Sequence changes in a minibinder against Nannocystis RimI

The binder covers a surface of strands, helices and loops on the ribosomal protein S18 acetylase RimI from Nannocystis, where aromatic side chains lie among charged and polar ones.

Target sequence: MLIRPYTPADREACLALLRSNIPEHFSSGEEPDFARYLDSLPGPYFVVEDGGRIVAGGGIAAEPDGITATLCWGIVDAARQRTGIGTQLLAHRLDAFLPANPQIRQLQTNTSQKVQGFYAKHGFVVVEVRPRAFGPDLDHVRMIRQLSPPASAP

Starting minibinder, 88 residues: MSEIKAGEEVTPENVKRFLKRLRRVALIRMGQPSKGTGEHLIREELEEQIEILGDEERVRRFKELVRELAEEENDDFSKKVLKVLDEL

A model of the two together, with the target as the first chain:
Amino acid sequence: MLIRPYTPADREACLALLRSNIPEHFSSGEEPDFARYLDSLPGPYFVVEDGGRIVAGGGIAAEPDGITATLCWGIVDAARQRTGIGTQLLAHRLDAFLPANPQIRQLQTNTSQKVQGFYAKHGFVVVEVRPRAFGPDLDHVRMIRQLSPPASAP
Amino acid sequence: MSEIKAGEEVTPENVKRFLKRLRRVALIRMGQPSKGTGEHLIREELEEQIEILGDEERVRRFKELVRELAEEENDDFSKKVLKVLDEL
Repeated sequence: MLIRPYTPADREACLALLRSNIPEHFSSGEEPDFARYLDSLPGPYFVVEDGGRIVAGGGIAAEPDGITATLCWGIVDAARQRTGIGTQLLAHRLDAFLPANPQIRQLQTNTSQKVQGFYAKHGFVVVEVRPRAFGPDLDHVRMIRQLSPPASAP
Repeated sequence: MSEIKAGEEVTPENVKRFLKRLRRVALIRMGQPSKGTGEHLIREELEEQIEILGDEERVRRFKELVRELAEEENDDFSKKVLKVLDEL
């Protein structure tokens, strides 16, 4: 199992990964949005390859405020969920992004009540809930994890 | 977080900056569990800016400029902005 940067050659495999999670976690209306994201990445995106197949992907990007980094388009193949891939991918995204972006003070995710438990285990806390904002059974749950400040600069 | 502060004049320039920021935020934040209603994100950002402006005349000016700039740009993102704006 290998975690590596996304390249354009992965595009169709990543779209197929999204489709494997429709309708459980995404809707078909989101496929054009993901395609646009992949075609104009606002930050790094990583893929998890196992046996020549893409089984997960996820990104991270700095918000316009310059101090918040938001987790983007985290998708695990439905058959590989609950196998620790999500945790490994999260760690990889942070390890790759944060050293290169020392100005970031906090992490953000926009998730649902169904997934918030995963982020809570990784030090995220709920800061806002909008009931049913994503659909009849899907709340918008915004979560933040504060980071330690960097050492003082001379 | 807003591009236009409470005491700041509403101008084409700061509305352009607001829309540029909104476009980047949309790229970053879309892909959360949803039913394809990324418009809620656009609504959140528009409503936040409107609340900060507060004054009815400033809000009217802001909406006019957003509409003009979105109509001029006329891409898929701008069409979503116009749709949401019509609902406010």

All structures here are computed, and the effect of each replacement is a model's judgment rather than a measurement. Each variant is built on the running best and compared with it, beginning with a starting design that the model cannot place reliably on the target.

M30I, in the loop after the binder's first helix, ranks lower. Isoleucine branches close to the backbone, unlike methionine, but neither design docks convincingly, so contacts cannot explain the result.

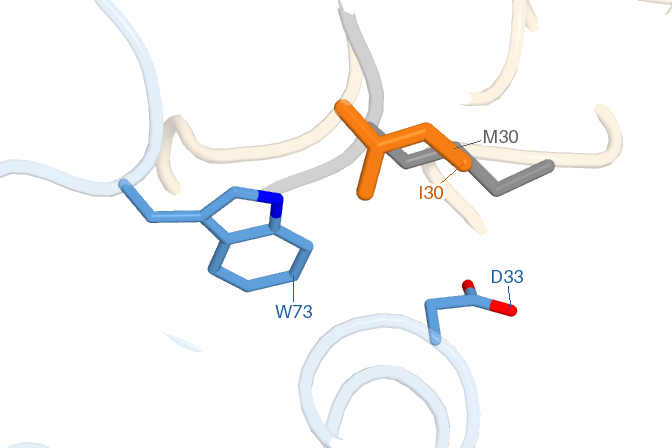
M30I with target Asp33 and Trp73, showing the old side chain in gray, the new in orange and target residues in blue. Throughout, dashed lines are the polar contacts of just the one model drawn; only those that persist from model to model count as bonds in the text.

L41F, in the second helix, is expected to give a far stronger binder and becomes the running best. The design now settles into a definite position, with Phe41 against target Asn110, Phe134 and His140. A broad, flat ring probably fits this partly aromatic patch better than leucine does.

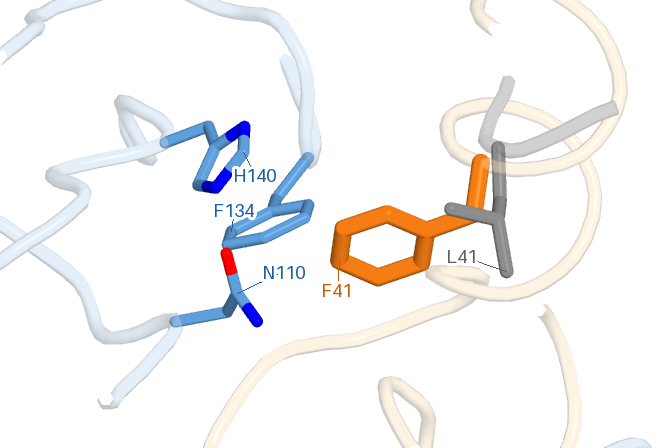
L41F with target Asn110, Phe134 and His140.

M30P ranks far lower and is dropped. Binder Met30 rests against target Asp33 and Trp73, whereas the proline variant has no dependable placement. Proline restricts the backbone, which the loop in its present sequence may be unable to accommodate.

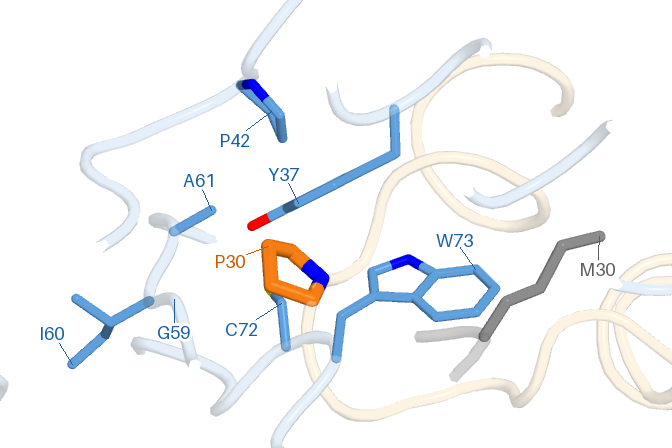
M30P laid onto the earlier design's pose, with target Tyr37, Pro42, Cys72 and Trp73 among the residues drawn.

R21K, in the first helix, leaves the ranking about level and is not kept. Arginine touches target Pro64, while lysine keeps the charge but finds no lasting partner, suggesting that this contact matters little.

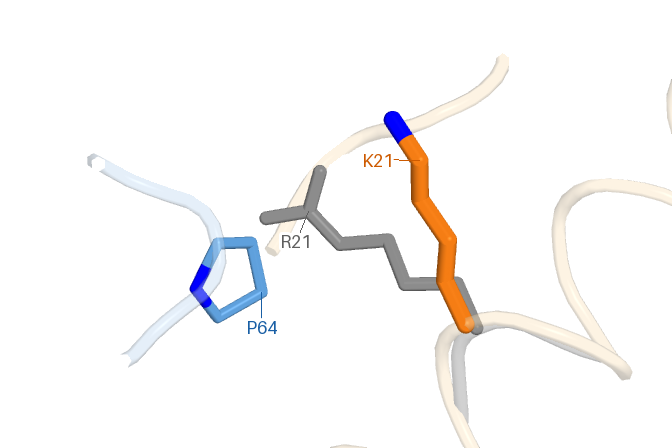
R21K with target Pro64.

R29Q and F41L together make binding far less likely, by the model. Binder Arg29, in the first helix, gives up its salt bridge with target Glu63, the ring at 41 is gone, and no reliable complex emerges. Leucine at 41 already accompanies uncertain docking in the starting design, so the cost of R29Q alone is unknown.

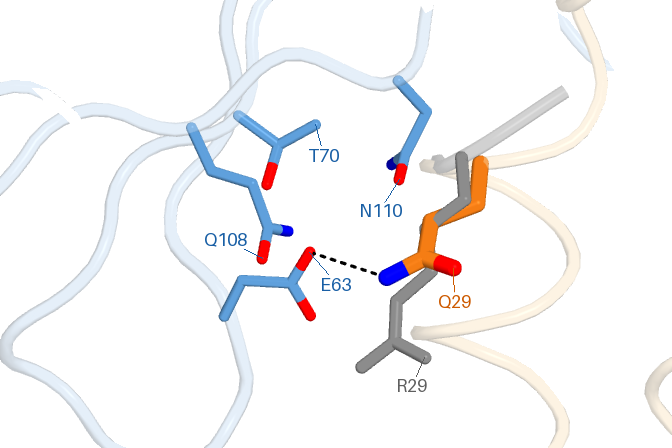
R29Q with target Glu63, Thr70, Gln108 and Asn110.

F41I underperforms in silico. Isoleucine fails to hold the ring's contacts with target Asn110, Phe134 and His140, and binder Leu27 and Lys35 lose hydrogen bonds elsewhere. Hydrophobicity alone seems insufficient here.

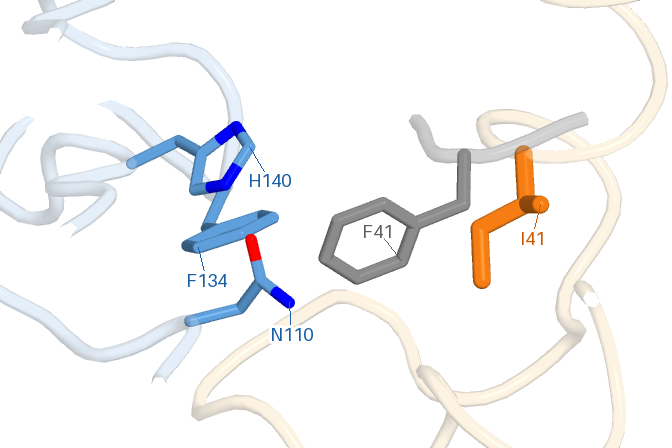
F41I with target Asn110, Phe134 and His140.

The paired loop replacements P33G and S34G are predicted to strengthen binding greatly, and both are carried forward. Beforehand, binder Pro33 lies against target His25 and Val115, while Ser34 shares a backbone hydrogen bond with His25 and touches Phe134. Afterward, the backbones of binder Gly31 and Gly33 bond to target Glu30, and Gly34 only grazes the surface. Glycine's flexibility plausibly lets the loop take a more suitable path, though this variant cannot divide the credit.

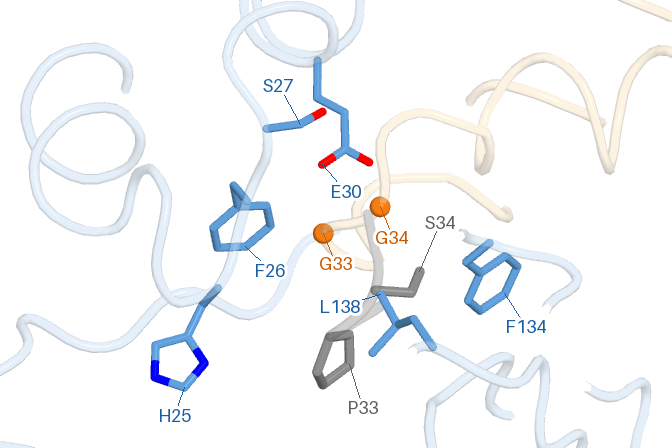
P33G and S34G, the old binder laid onto the new pose, with target His25, Phe26, Ser27, Glu30, Phe134 and Leu138.

D76F, in the fourth helix, ranks lower. The ring keeps aspartate's contact with target Pro32 and adds Arg36, but binder Leu27 loses its own contact with Arg36 and its backbone bond to target Trp73. The added bulk may disturb packing elsewhere.

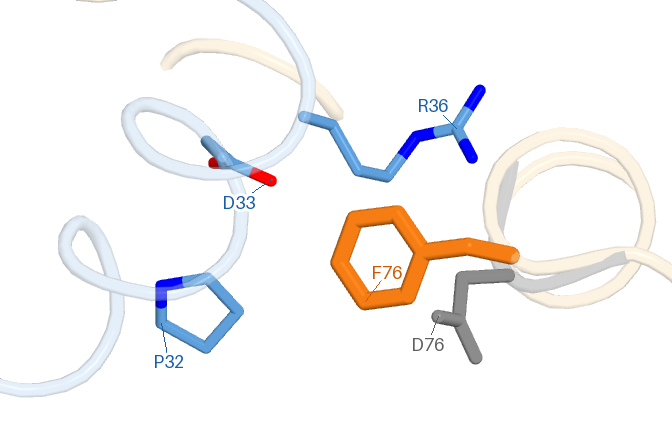
D76F, the old binder laid onto the new pose, with target Pro32, Asp33 and Arg36.

With R21E, the design is expected to be a weaker binder. Glutamate still touches target Pro64, yet other links disappear, including a salt bridge from binder Asp75 to target Arg36. Since lysine is tolerated at 21, charge reversal is a likelier cause than local packing.

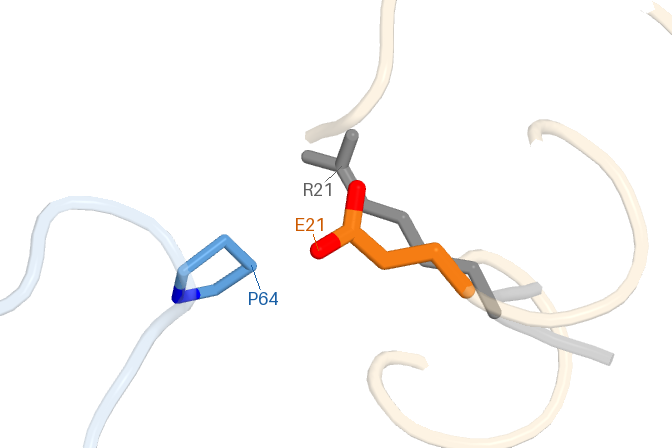
R21E with target Pro64.

F41Y is predicted to weaken binding. Tyrosine meets the same target residues as phenylalanine, but binder Arg29 leaves target Asn110, and binder Gly36 loses its backbone bond to target Phe134. Making room for the hydroxyl may nudge these neighbors out of place.

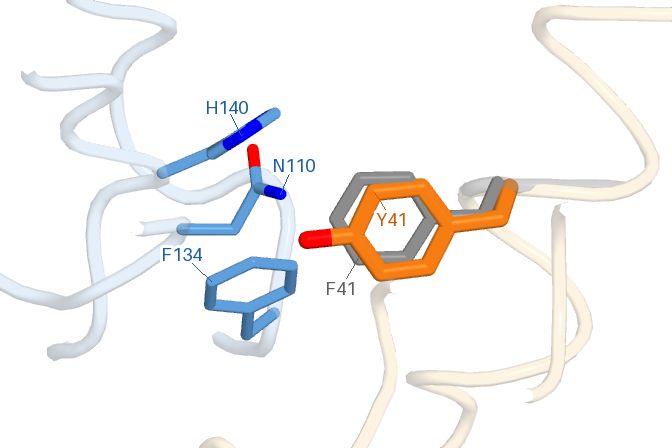
F41Y with target Asn110, Phe134 and His140.

D76E makes no appreciable difference in silico, so aspartate stays. The longer side chain preserves both the negative charge and the contact with target Pro32, which may be why it is tolerated.

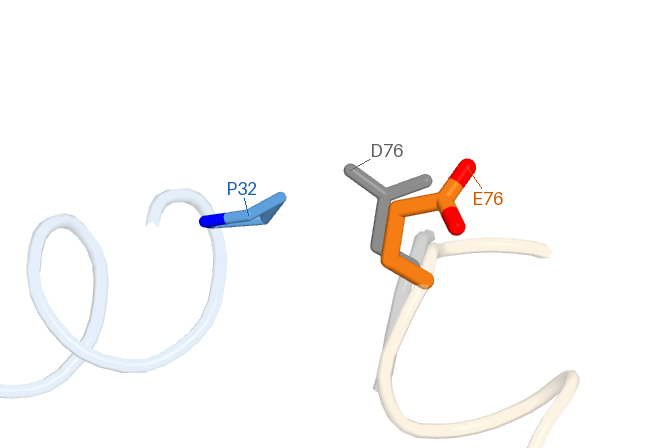
D76E with target Pro32.

G33Y ranks far below the running best. Tyrosine reaches target Ser112, but the backbone bond from this position to target Glu30 is lost, as is that from binder Leu27 to target Trp73. A large ring appears incompatible with the loop shape that glycine allows.

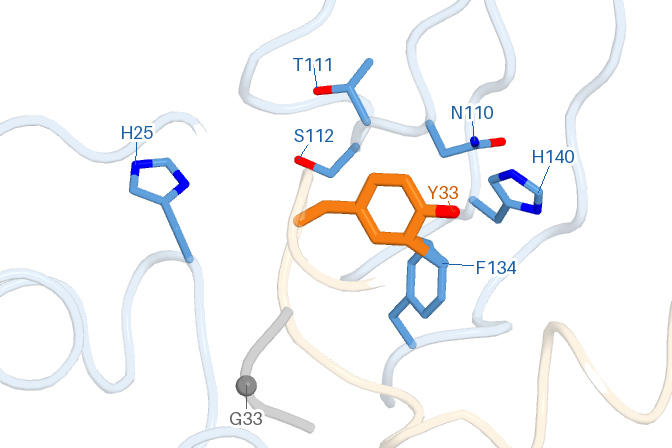
G33Y, the old binder laid onto the new pose, with target His25, Asn110, Thr111, Ser112, Phe134 and His140.

M30K leaves the design much less likely to bind, by the model. Where methionine sits against target Asp33 and Trp73, lysine merely brushes Glu30, Trp73 and Asn110. It forms no salt bridge despite the acidic neighbors, suggesting that this position is better served by nonpolar packing.

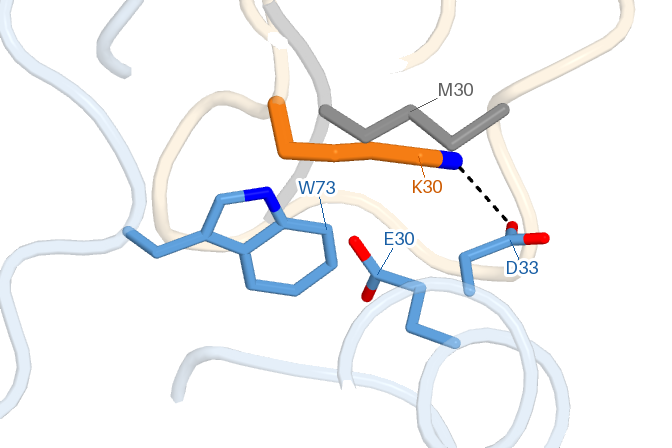
M30K with target Glu30, Asp33 and Trp73.

G34S, which restores the original serine, ranks lower. Serine makes firmer contact with target Phe134 than glycine does, but binder Gly31, Gln32 and Gly33 all lose backbone bonds to target Glu30. Gly34 thus contributes in its own right, probably by shaping the loop.

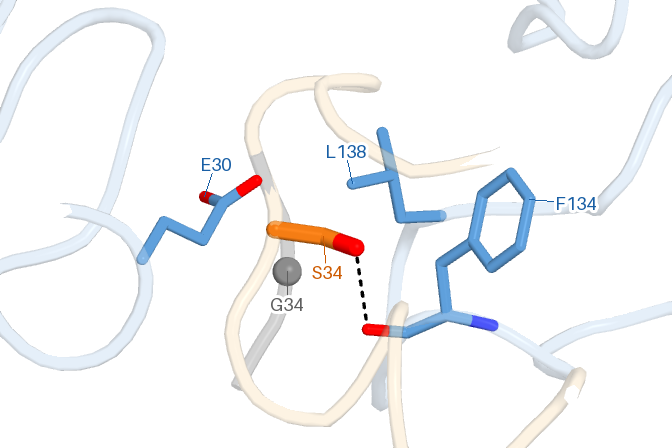
G34S with target Glu30, Phe134 and Leu138.

M30P, now made with glycines at 33 and 34, outperforms the running best in silico and takes its place. Proline retains methionine's contacts with target Asp33 and Trp73 while the binder shifts. Binder Arg24 gains target Pro64, and Leu27 trades its links to target Asp33 and Trp73 for Tyr37 and Pro42. Only the two glycines distinguish this from the earlier M30P variant, so their flexibility may be what lets the loop benefit from a rigid residue.

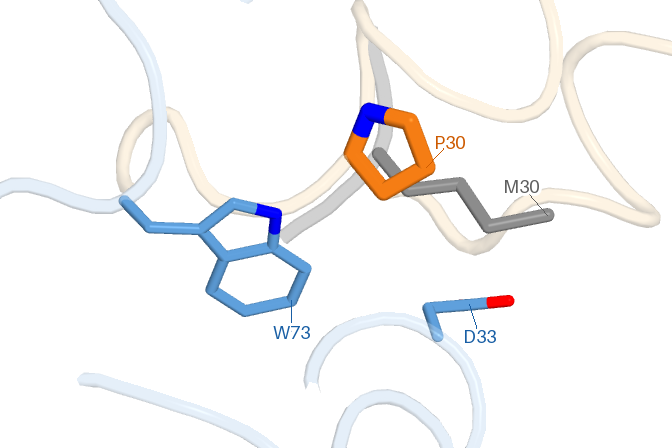
M30P with target Asp33 and Trp73.

I28L and E48L, in the first and second helices, are together predicted to weaken binding sharply. Leucine at 28 keeps target Pro42 and Glu63 but loses Ala61 and Thr70, while leucine at 48 cannot make glutamate's salt bridge with target Arg130. The binder moves, and new hydrogen bonds from its loop apparently do not compensate. Either replacement, or both, could be responsible.

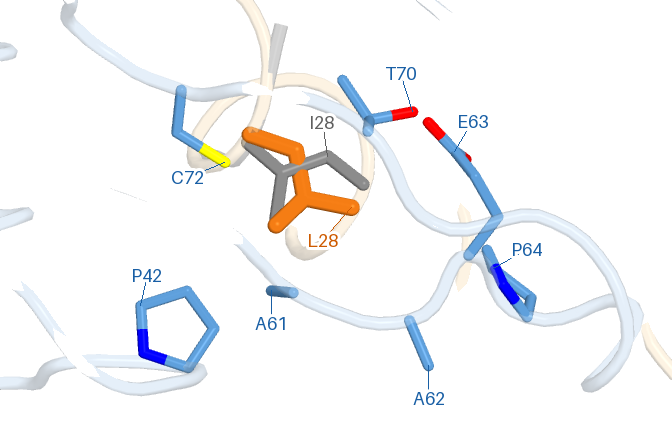
I28L with target Pro42, Ala61, Glu63, Thr70 and their neighbors.

L27I, in the first helix, ranks lower. Isoleucine holds target Tyr37 and Pro42 but loses Arg36, and the adjoining loop rearranges, with binder Pro30 leaving target Asp33. Branching nearer the backbone seems to fit this spot less well.

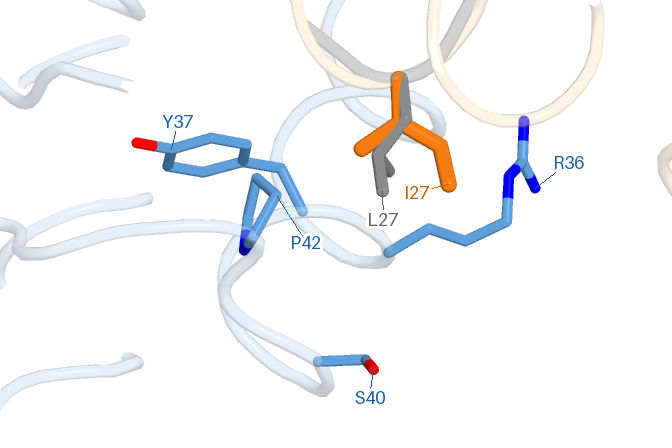
L27I with target Arg36, Tyr37, Ser40 and Pro42.

The best design overall carries M30P, P33G, S34G and L41F. It ranks far higher than the start, and the model is confident in its interface.

Final sequence: MSEIKAGEEVTPENVKRFLKRLRRVALIRPGQGGKGTGEHFIREELEEQIEILGDEERVRRFKELVRELAEEENDDFSKKVLKVLDEL

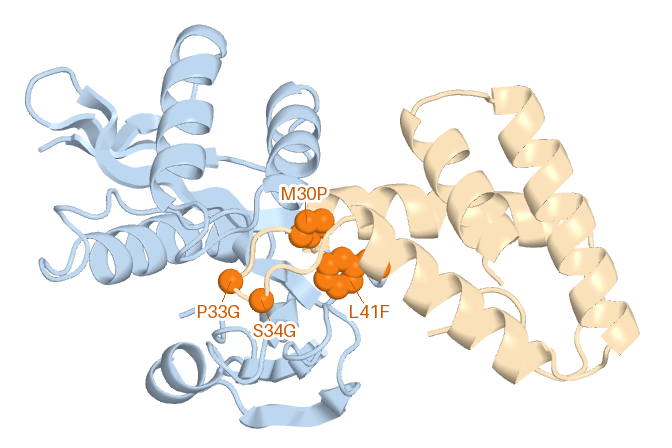
The whole final complex, with the target pale blue, the binder pale orange and side chains that differ from the start as orange spheres.

The predictions favor a binder with phenylalanine at 41, set against target Asn110, Phe134 and His140, and leucine at 27, against target Arg36, Tyr37 and Pro42. In the loop they favor glycines at 33 and 34 and, once those are present, proline at 30 beside target Asp33 and Trp73. In that arrangement binder Gln32 hydrogen-bonds to target residues including Thr70 and Thr109, although its side chain is never varied.

Binder Ile28 and the salt bridges from Arg29 to target Glu63 and from Glu48 to target Arg130 look worth keeping, with the caution that each is tested only in a pair. Positions 21 and 76 tolerate the replacements that preserve their charge. The predictions argue against an acid at 21, a large ring at 33 or 76, lysine at 30, serine at 34, isoleucine at 27, and leucine, isoleucine or even tyrosine in place of Phe41.